# Reshaping a nanobody against the Ribonuclease R S1 domain

The target is the S1 motif domain of Ribonuclease R from Escherichia coli.

Target sequence: GNVFKGVISSVTGFGFFVRLDDLFIDGLVHVSSLDNDYYRFDQVGQRLMGESSGQTYRLGDRVEVRVEAVNMDERKIDFSLI

Starting nanobody, numbered sequentially along the chain: DVQLVESGGGLVQAGGSLRLSCAASGFTFSSYIMYWGRQAPGKGREWVSFINSSGSSMAYASSVKGRFTISRDNAKNTLYLQMNNLKPEDTALYYCAKLDGKGYELDVSWGQGTQVTVSS

Co-folded model of the target and the binder:
Amino acid sequence: GNVFKGVISSVTGFGFFVRLDDLFIDGLVHVSSLDNDYYRFDQVGQRLMGESSGQTYRLGDRVEVRVEAVNMDERKIDFSLI
Amino acid sequence: DVQLVESGGGLVQAGGSLRLSCAASGFTFSSYIMYWGRQAPGKGREWVSFINSSGSSMAYASSVKGRFTISRDNAKNTLYLQMNNLKPEDTALYYCAKLDGKGYELDVSWGQGTQVTVSS
Repeated sequence: GNVFKGVISSVTGFGFFVRLDDLFIDGLVHVSSLDNDYYRFDQVGQRLMGESSGQTYRLGDRVEVRVEAVNMDERKIDFSLI
Repeated sequence: DVQLVESGGGLVQAGGSLRLSCAASGFTFSSYIMYWGRQAPGKGREWVSFINSSGSSMAYASSVKGRFTISRDNAKNTLYLQMNNLKPEDTALYYCAKLDGKGYELDVSWGQGTQVTVSS
């Protein structure tokens, strides 16, 4: 699979959305796919914070993703982080 | 008006190859993600592949990875699907689509499709 570049466009308690470069298309990286830590949502900071690692994912971060699934009946794209 | 016209389908023996084309008009083709999907009789729609606007990044469903190749020619406003090592389970109506979304929800414009039938 190929890698897509994008930016974190919104952050929620269940994960974060990534807007792909050159496109108006967002997909979801669900928090369950971030299995290296327990992530807590900081609404004020607009970020997910790993409790053990200190890793953060916040609005505006540049990321690279792989496409995991496309469901056109539900009009949704699921990503995983590279 | 967005128009997407698929062609290149037909009857082919298992192990064979076909190349599908999708001619696009009515929008700035080079600005959009393009997509191939398929629908077998009596089944729901299944994603096959999509490609970013420049053609530099591509994704494939696991059932076709390694056998199918998506490509685009932005100068000709045409999307392609090269299908190799075809199997009877690839039999379906194949259609292209223009993807346009806001936030999480996609907005999709579809072609009418071209039939691919793979005999054993």

All structures and effects on binding here come from a computational model, not from measurement.

## CDR3 beside the target's F24 to D26

The first candidate puts G101E into CDR3, where the glycine shares a main-chain hydrogen bond with the target's F24. The mutation is expected to help, and this candidate replaces the starting design as the reference, the best so far and the basis for further mutations. The glutamate lies against target I25 and D26, hydrogen-bonds to the D26 backbone and forms a salt bridge with target R19. These additions apparently outweigh the cost of approaching the negative charge of D26.

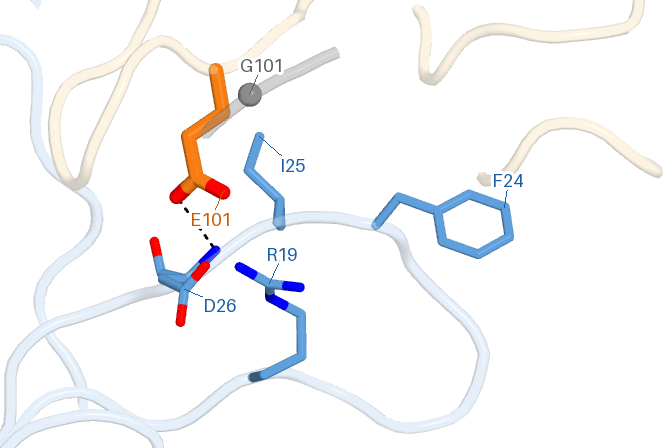
G101E beside target R19, F24, I25 and D26, with the old side chain in gray, the new one in orange and target residues in blue. Only one of the repeated predictions is pictured each time, with dashes for its possible hydrogen bonds; the text goes by what most predictions agree on, which may be fewer bonds.

## Position 35 and the neighboring CDR3 contacts

Y35N replaces a CDR1 tyrosine that rests on the target's V70 and M72. This too is expected to help, and it joins the reference. The asparagine only grazes that pair, while binder W47 gains contact with target E68 and binder L106 leaves M72. Since less contact at position 35 is favored here, the ring may have been too bulky for the site.

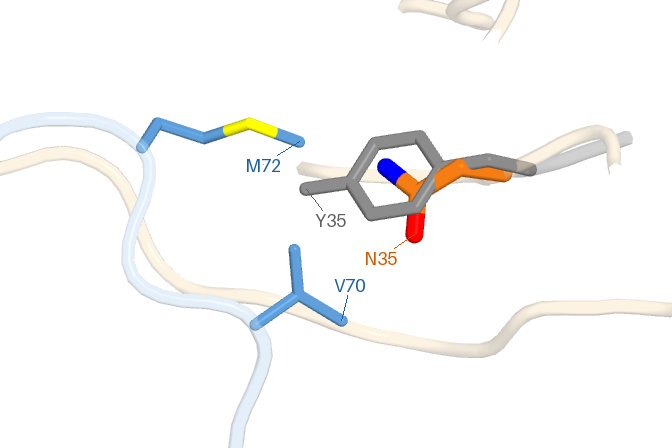
Y35N with target V70 and M72.

Next comes S31K+N35L+V108I. In the binder, S31 has no stable partner, N35 skims target V70 and M72, and V108 sits against M72. Together the mutations are expected to help, so all three are kept. L35 now packs against both V70 and M72, I108 hardly reaches M72, and K31 finds no lasting contact; binder L99 also meets target I25. Leucine plausibly fills the hydrophobic site without tyrosine's bulk, though this candidate cannot apportion the credit.

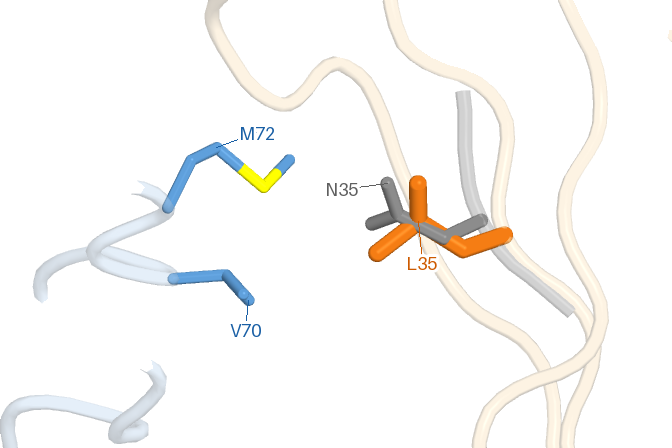
N35L next to target V70 and M72.

L35D+Y104A+E105D changes that leucine and two CDR3 residues. Binder Y104 covers target S10, F17 and D26 and hydrogen-bonds to the backbone of target S9, while binder E105 forms a salt bridge with target R75. The combination is expected to hurt badly, and the reference stands. D35 makes little contact with V70 and M72, A104 has only a backbone hydrogen bond to target K76, and D105 moves its salt bridge to K76. Both a carboxylate facing hydrophobic residues and the missing ring are likely costs, but their shares are unknown.

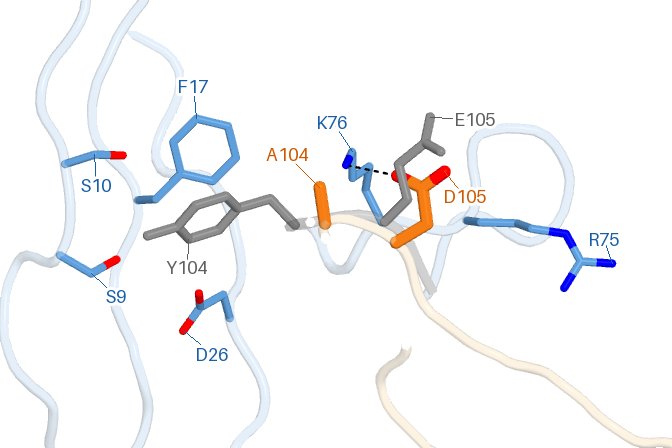
Y104A+E105D among target S9, S10, F17, D26, R75 and K76.

L35V alone shortens the leucine that spans target V70 and M72. Conservative as it looks, it is expected to hurt a great deal and is dropped. Valine holds M72 but loses V70. The site seems sensitive to shape: leucine carries its branch one carbon farther out, which may let it fill space that valine leaves empty.

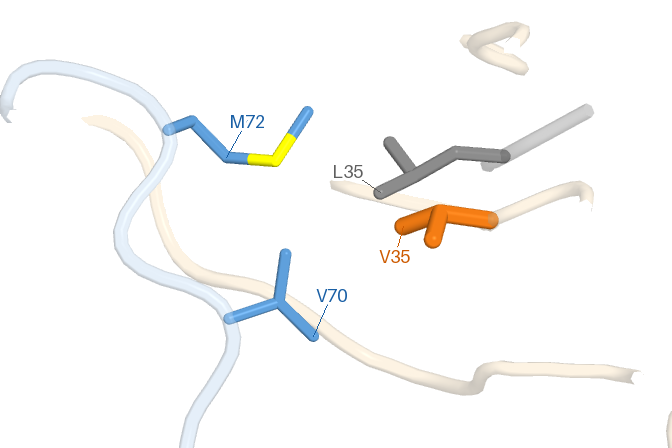
L35V facing target V70 and M72.

## CDR2 and the surface around target F4

In Y32S+S57R, the CDR1 tyrosine has no consistent target contact, and the CDR2 serine just brushes target F4 and D22. The pair is expected to help and is carried into the reference. R57 lies along F4 and D22, forms a salt bridge with D22 and hydrogen-bonds to the backbone of target V3. Binder N52 also bonds to the D22 backbone, and binder I108 settles onto target M72. Arginine's long stem and charged tip suit an aromatic beside an acid. With S32 still making no steady contact, R57 is the likelier contributor, although neither is tested alone.

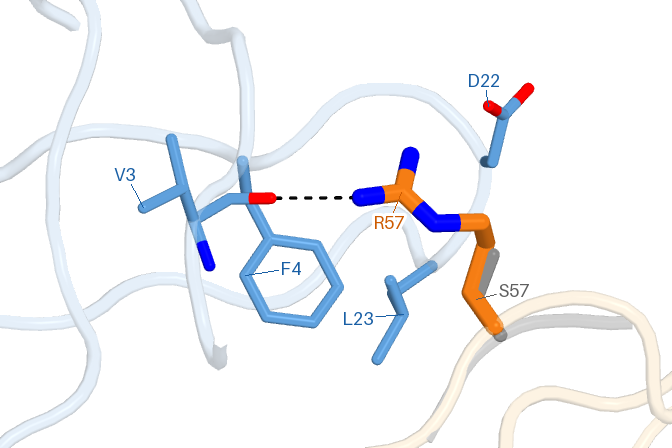
S57R with target V3, F4, D22 and L23.

F50M removes a CDR2 ring that touches target L23, V67 and V70. It is expected to hurt, so the phenylalanine stays. Methionine keeps V67 and reaches target I77 but gives up L23 and V70. A thin, flexible chain probably covers this broad hydrophobic patch less well than a ring does.

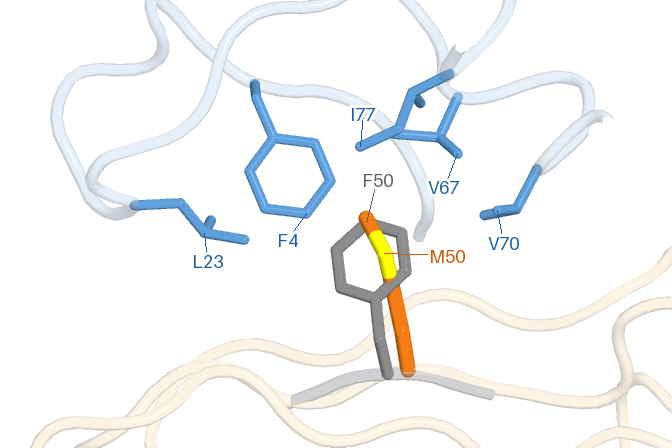
F50M amid target F4, L23, V67, V70 and I77.

Binder A59 tucks its methyl group against target F4 and V67, and A59L enlarges it. This is expected to hurt severely and is not kept. Leucine touches target N2 and V67 but no longer F4. Binder Y60 loses its backbone hydrogen bond to N2, binder W47 comes off V67, and binder L35 comes off target V70. Such scattered losses suggest that the larger side chain wedges the surfaces apart.

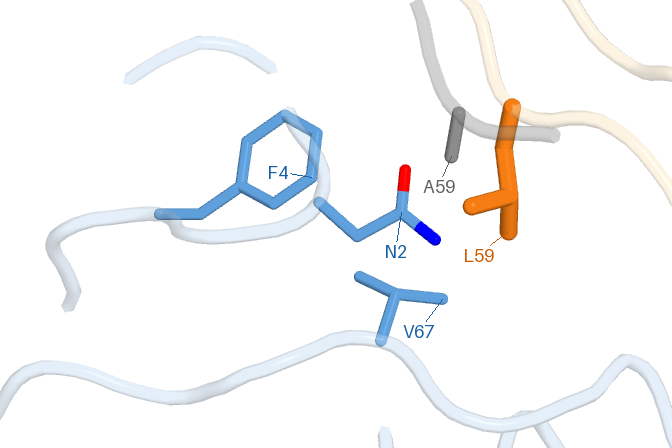
A59L near target N2, F4 and V67.

## CDR3 between target I25 and the R75 strand

L106S alters a leucine that nestles among target I25, R75, K76 and I77 and pairs its backbone with that of R75. The expectation is that it hurts greatly, and the reference is unchanged. The model cannot place this candidate with confidence, so there are no new contacts to interpret. Loss of a hydrophobic anchor is a reasonable guess.

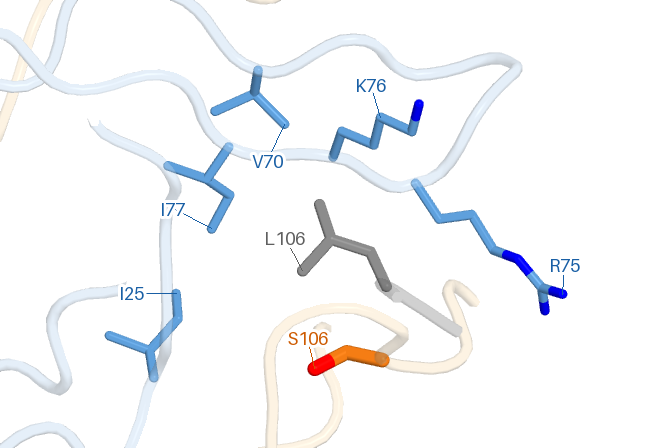
L106S with target I25, V70, R75, K76 and I77.

I108R introduces a charge where the binder's isoleucine leans on target M72. It is also expected to hurt substantially and is set aside. The arginine ends up near target R75, and more distant contacts disappear, including binder F50 with target L23 and binder L99 with target I25. Trading a nonpolar contact for repulsion between positive charges may shift the whole nanobody.

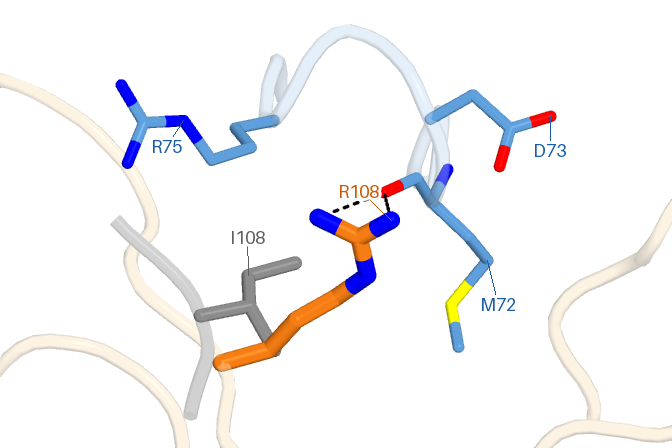
I108R beside target M72, D73 and R75.

Y104N+E105Y changes the tyrosine that engages target S9, S10, F17 and D26, along with the glutamate paired with target R75. This candidate is expected to hurt, and neither mutation is retained. N104 hydrogen-bonds to S10 and still touches F17, but lets go of S9 and D26. Y105 rests on target K76, with no salt bridge. As with alanine at 104, reduced coverage could explain the result, but both candidates also change position 105.

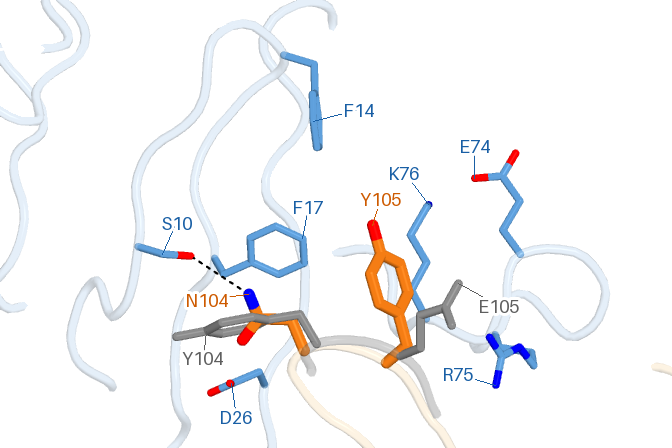
Y104N+E105Y with target residues including S10, F17, D26, R75 and K76.

E101V replaces the glutamate that, in the current reference, contacts target I25 and D26 and bonds to the D26 backbone, close to that residue's like charge. Valine is expected to hurt, so E101 remains. V101 touches only I25, and binder L99 and L106 both lose their hold on that residue. Glutamate is thus favored over both glycine and valine, perhaps for its reach and hydrogen bond. Its salt bridge to target R19 comes and goes between models, making that a less secure explanation.

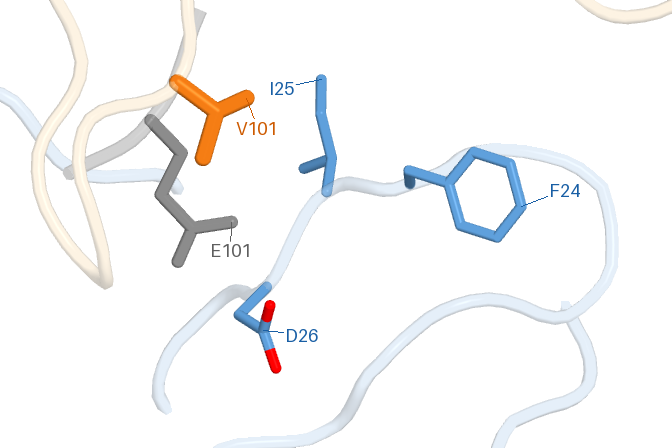
E101V alongside target F24, I25 and D26.

L99D+L106I mutates two binder leucines that both touch target I25, with L106 also lying along target R75 to I77. The pair is expected to hurt heavily and is discarded. D99 scarcely meets I25, while I106 stays on the strand but loses I25 and the main-chain bond to R75. A charge beside I25 and branching close to the backbone could each be responsible.

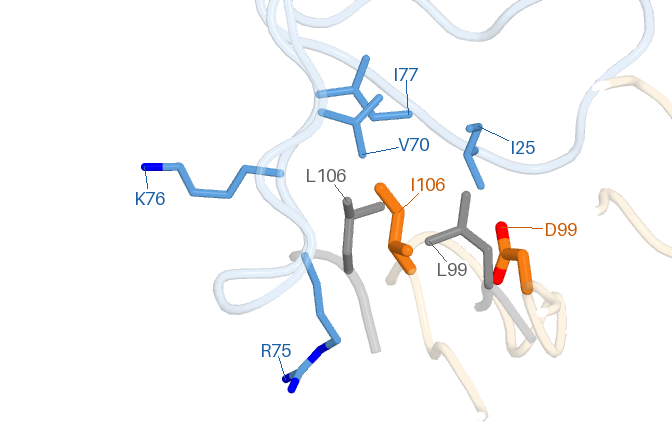
L99D+L106I around target I25, V70, R75, K76 and I77.

L106G removes the side chain lodged between target I25 and the R75 strand altogether. Here again the mutation is expected to hurt badly, and leucine is retained. Glycine still makes a backbone hydrogen bond to R75, but binder Y104 now contacts target V70, R75 and K76, and binder R57 loses its salt bridge to target D22. The hydrogen bond alone seems unable to hold the arrangement. Read with the serine and isoleucine candidates, this points to a need for leucine's particular hydrophobic shape.

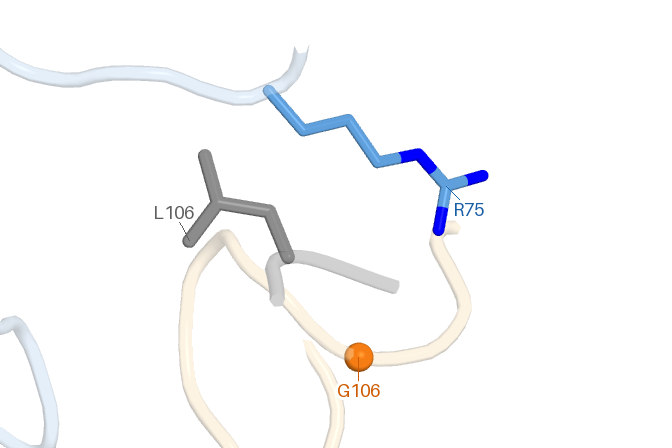
L106G near target R75, with the old binder superimposed on the new pose.

## CDR1 at target L23 and I25

I33A trims a binder isoleucine that bridges target L23 and I25. The smaller residue is expected to hurt and is not adopted. Alanine reaches only L23, and binder F50 exchanges target L23, V67 and V70 for target F4 and L20. Binder R57 also comes near the like charge of target K5. I33 may therefore both cover I25 and help keep CDR2 seated.

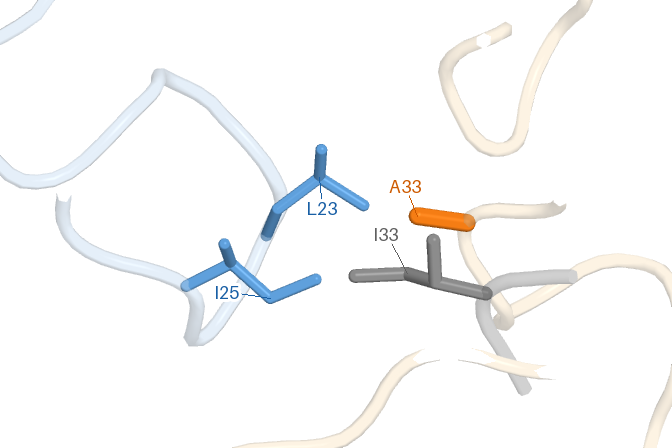
I33A against target L23 and I25.

## CDR3 opposite the R75 side chain

E105I swaps the binder glutamate that forms a salt bridge with target R75 for a nonpolar residue. It is expected to make essentially no difference, and the reference keeps E105. Isoleucine packs against R75 instead. Either that contact compensates, or the salt bridge contributes little to begin with.

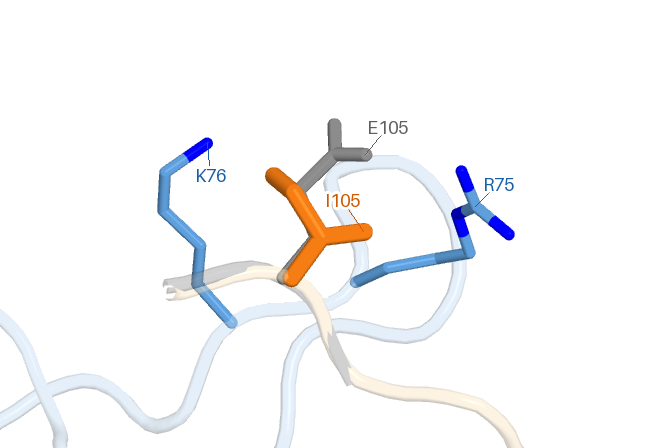
E105I with target R75 and K76.

## The interface as a whole

The best design is the reference established by Y32S+S57R. Relative to the start it carries S31K+Y32S+Y35L+S57R+G101E+V108I, a set expected to help binding greatly, and its interface is predicted with confidence.

Final sequence: DVQLVESGGGLVQAGGSLRLSCAASGFTFSKSIMLWGRQAPGKGREWVSFINSSGSRMAYASSVKGRFTISRDNAKNTLYLQMNNLKPEDTALYYCAKLDEKGYELDISWGQGTQVTVSS

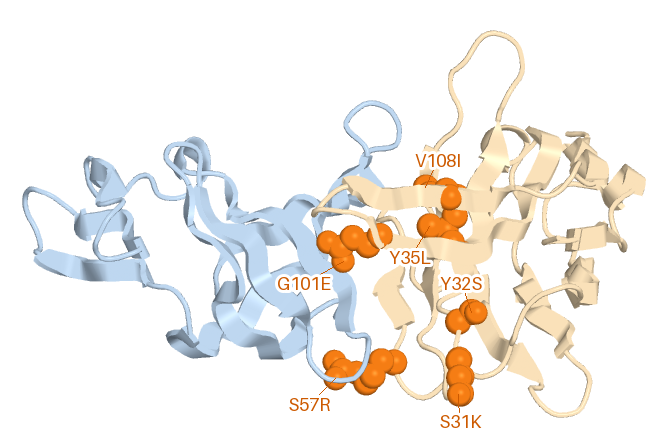
The final complex, with the target in pale blue, the binder in pale orange and side chains that differ from the start as orange spheres.

The predictions favor closely fitted hydrophobic side chains over the target's L23, I25, V67, V70, M72 and I77. On the binder, the clearest preferences are leucine at 106, spanning target I25 and the R75 strand, and leucine at 35, reaching target V70. Binder I33 and the ring of F50 support this core, while position 59 does much better as alanine than as leucine. Binder W47 and W110 also contact this surface, though neither is mutated.

Around the core, the models prefer long polar side chains that reach the target's backbone: glutamate at binder position 101 beside target D26, and probably arginine at 57 beside target V3, F4 and D22. Tyrosine at 104 over target F17 looks worth keeping, on evidence from combined mutations only, and position 105 accepts either glutamate or isoleucine.

The predictions argue against shrinking the binder's core residues, adding bulk at 59, or placing a positive charge at 108 near target R75. Less directly, they also disfavor aspartate at 35 or 99, where the target presents a hydrophobic surface.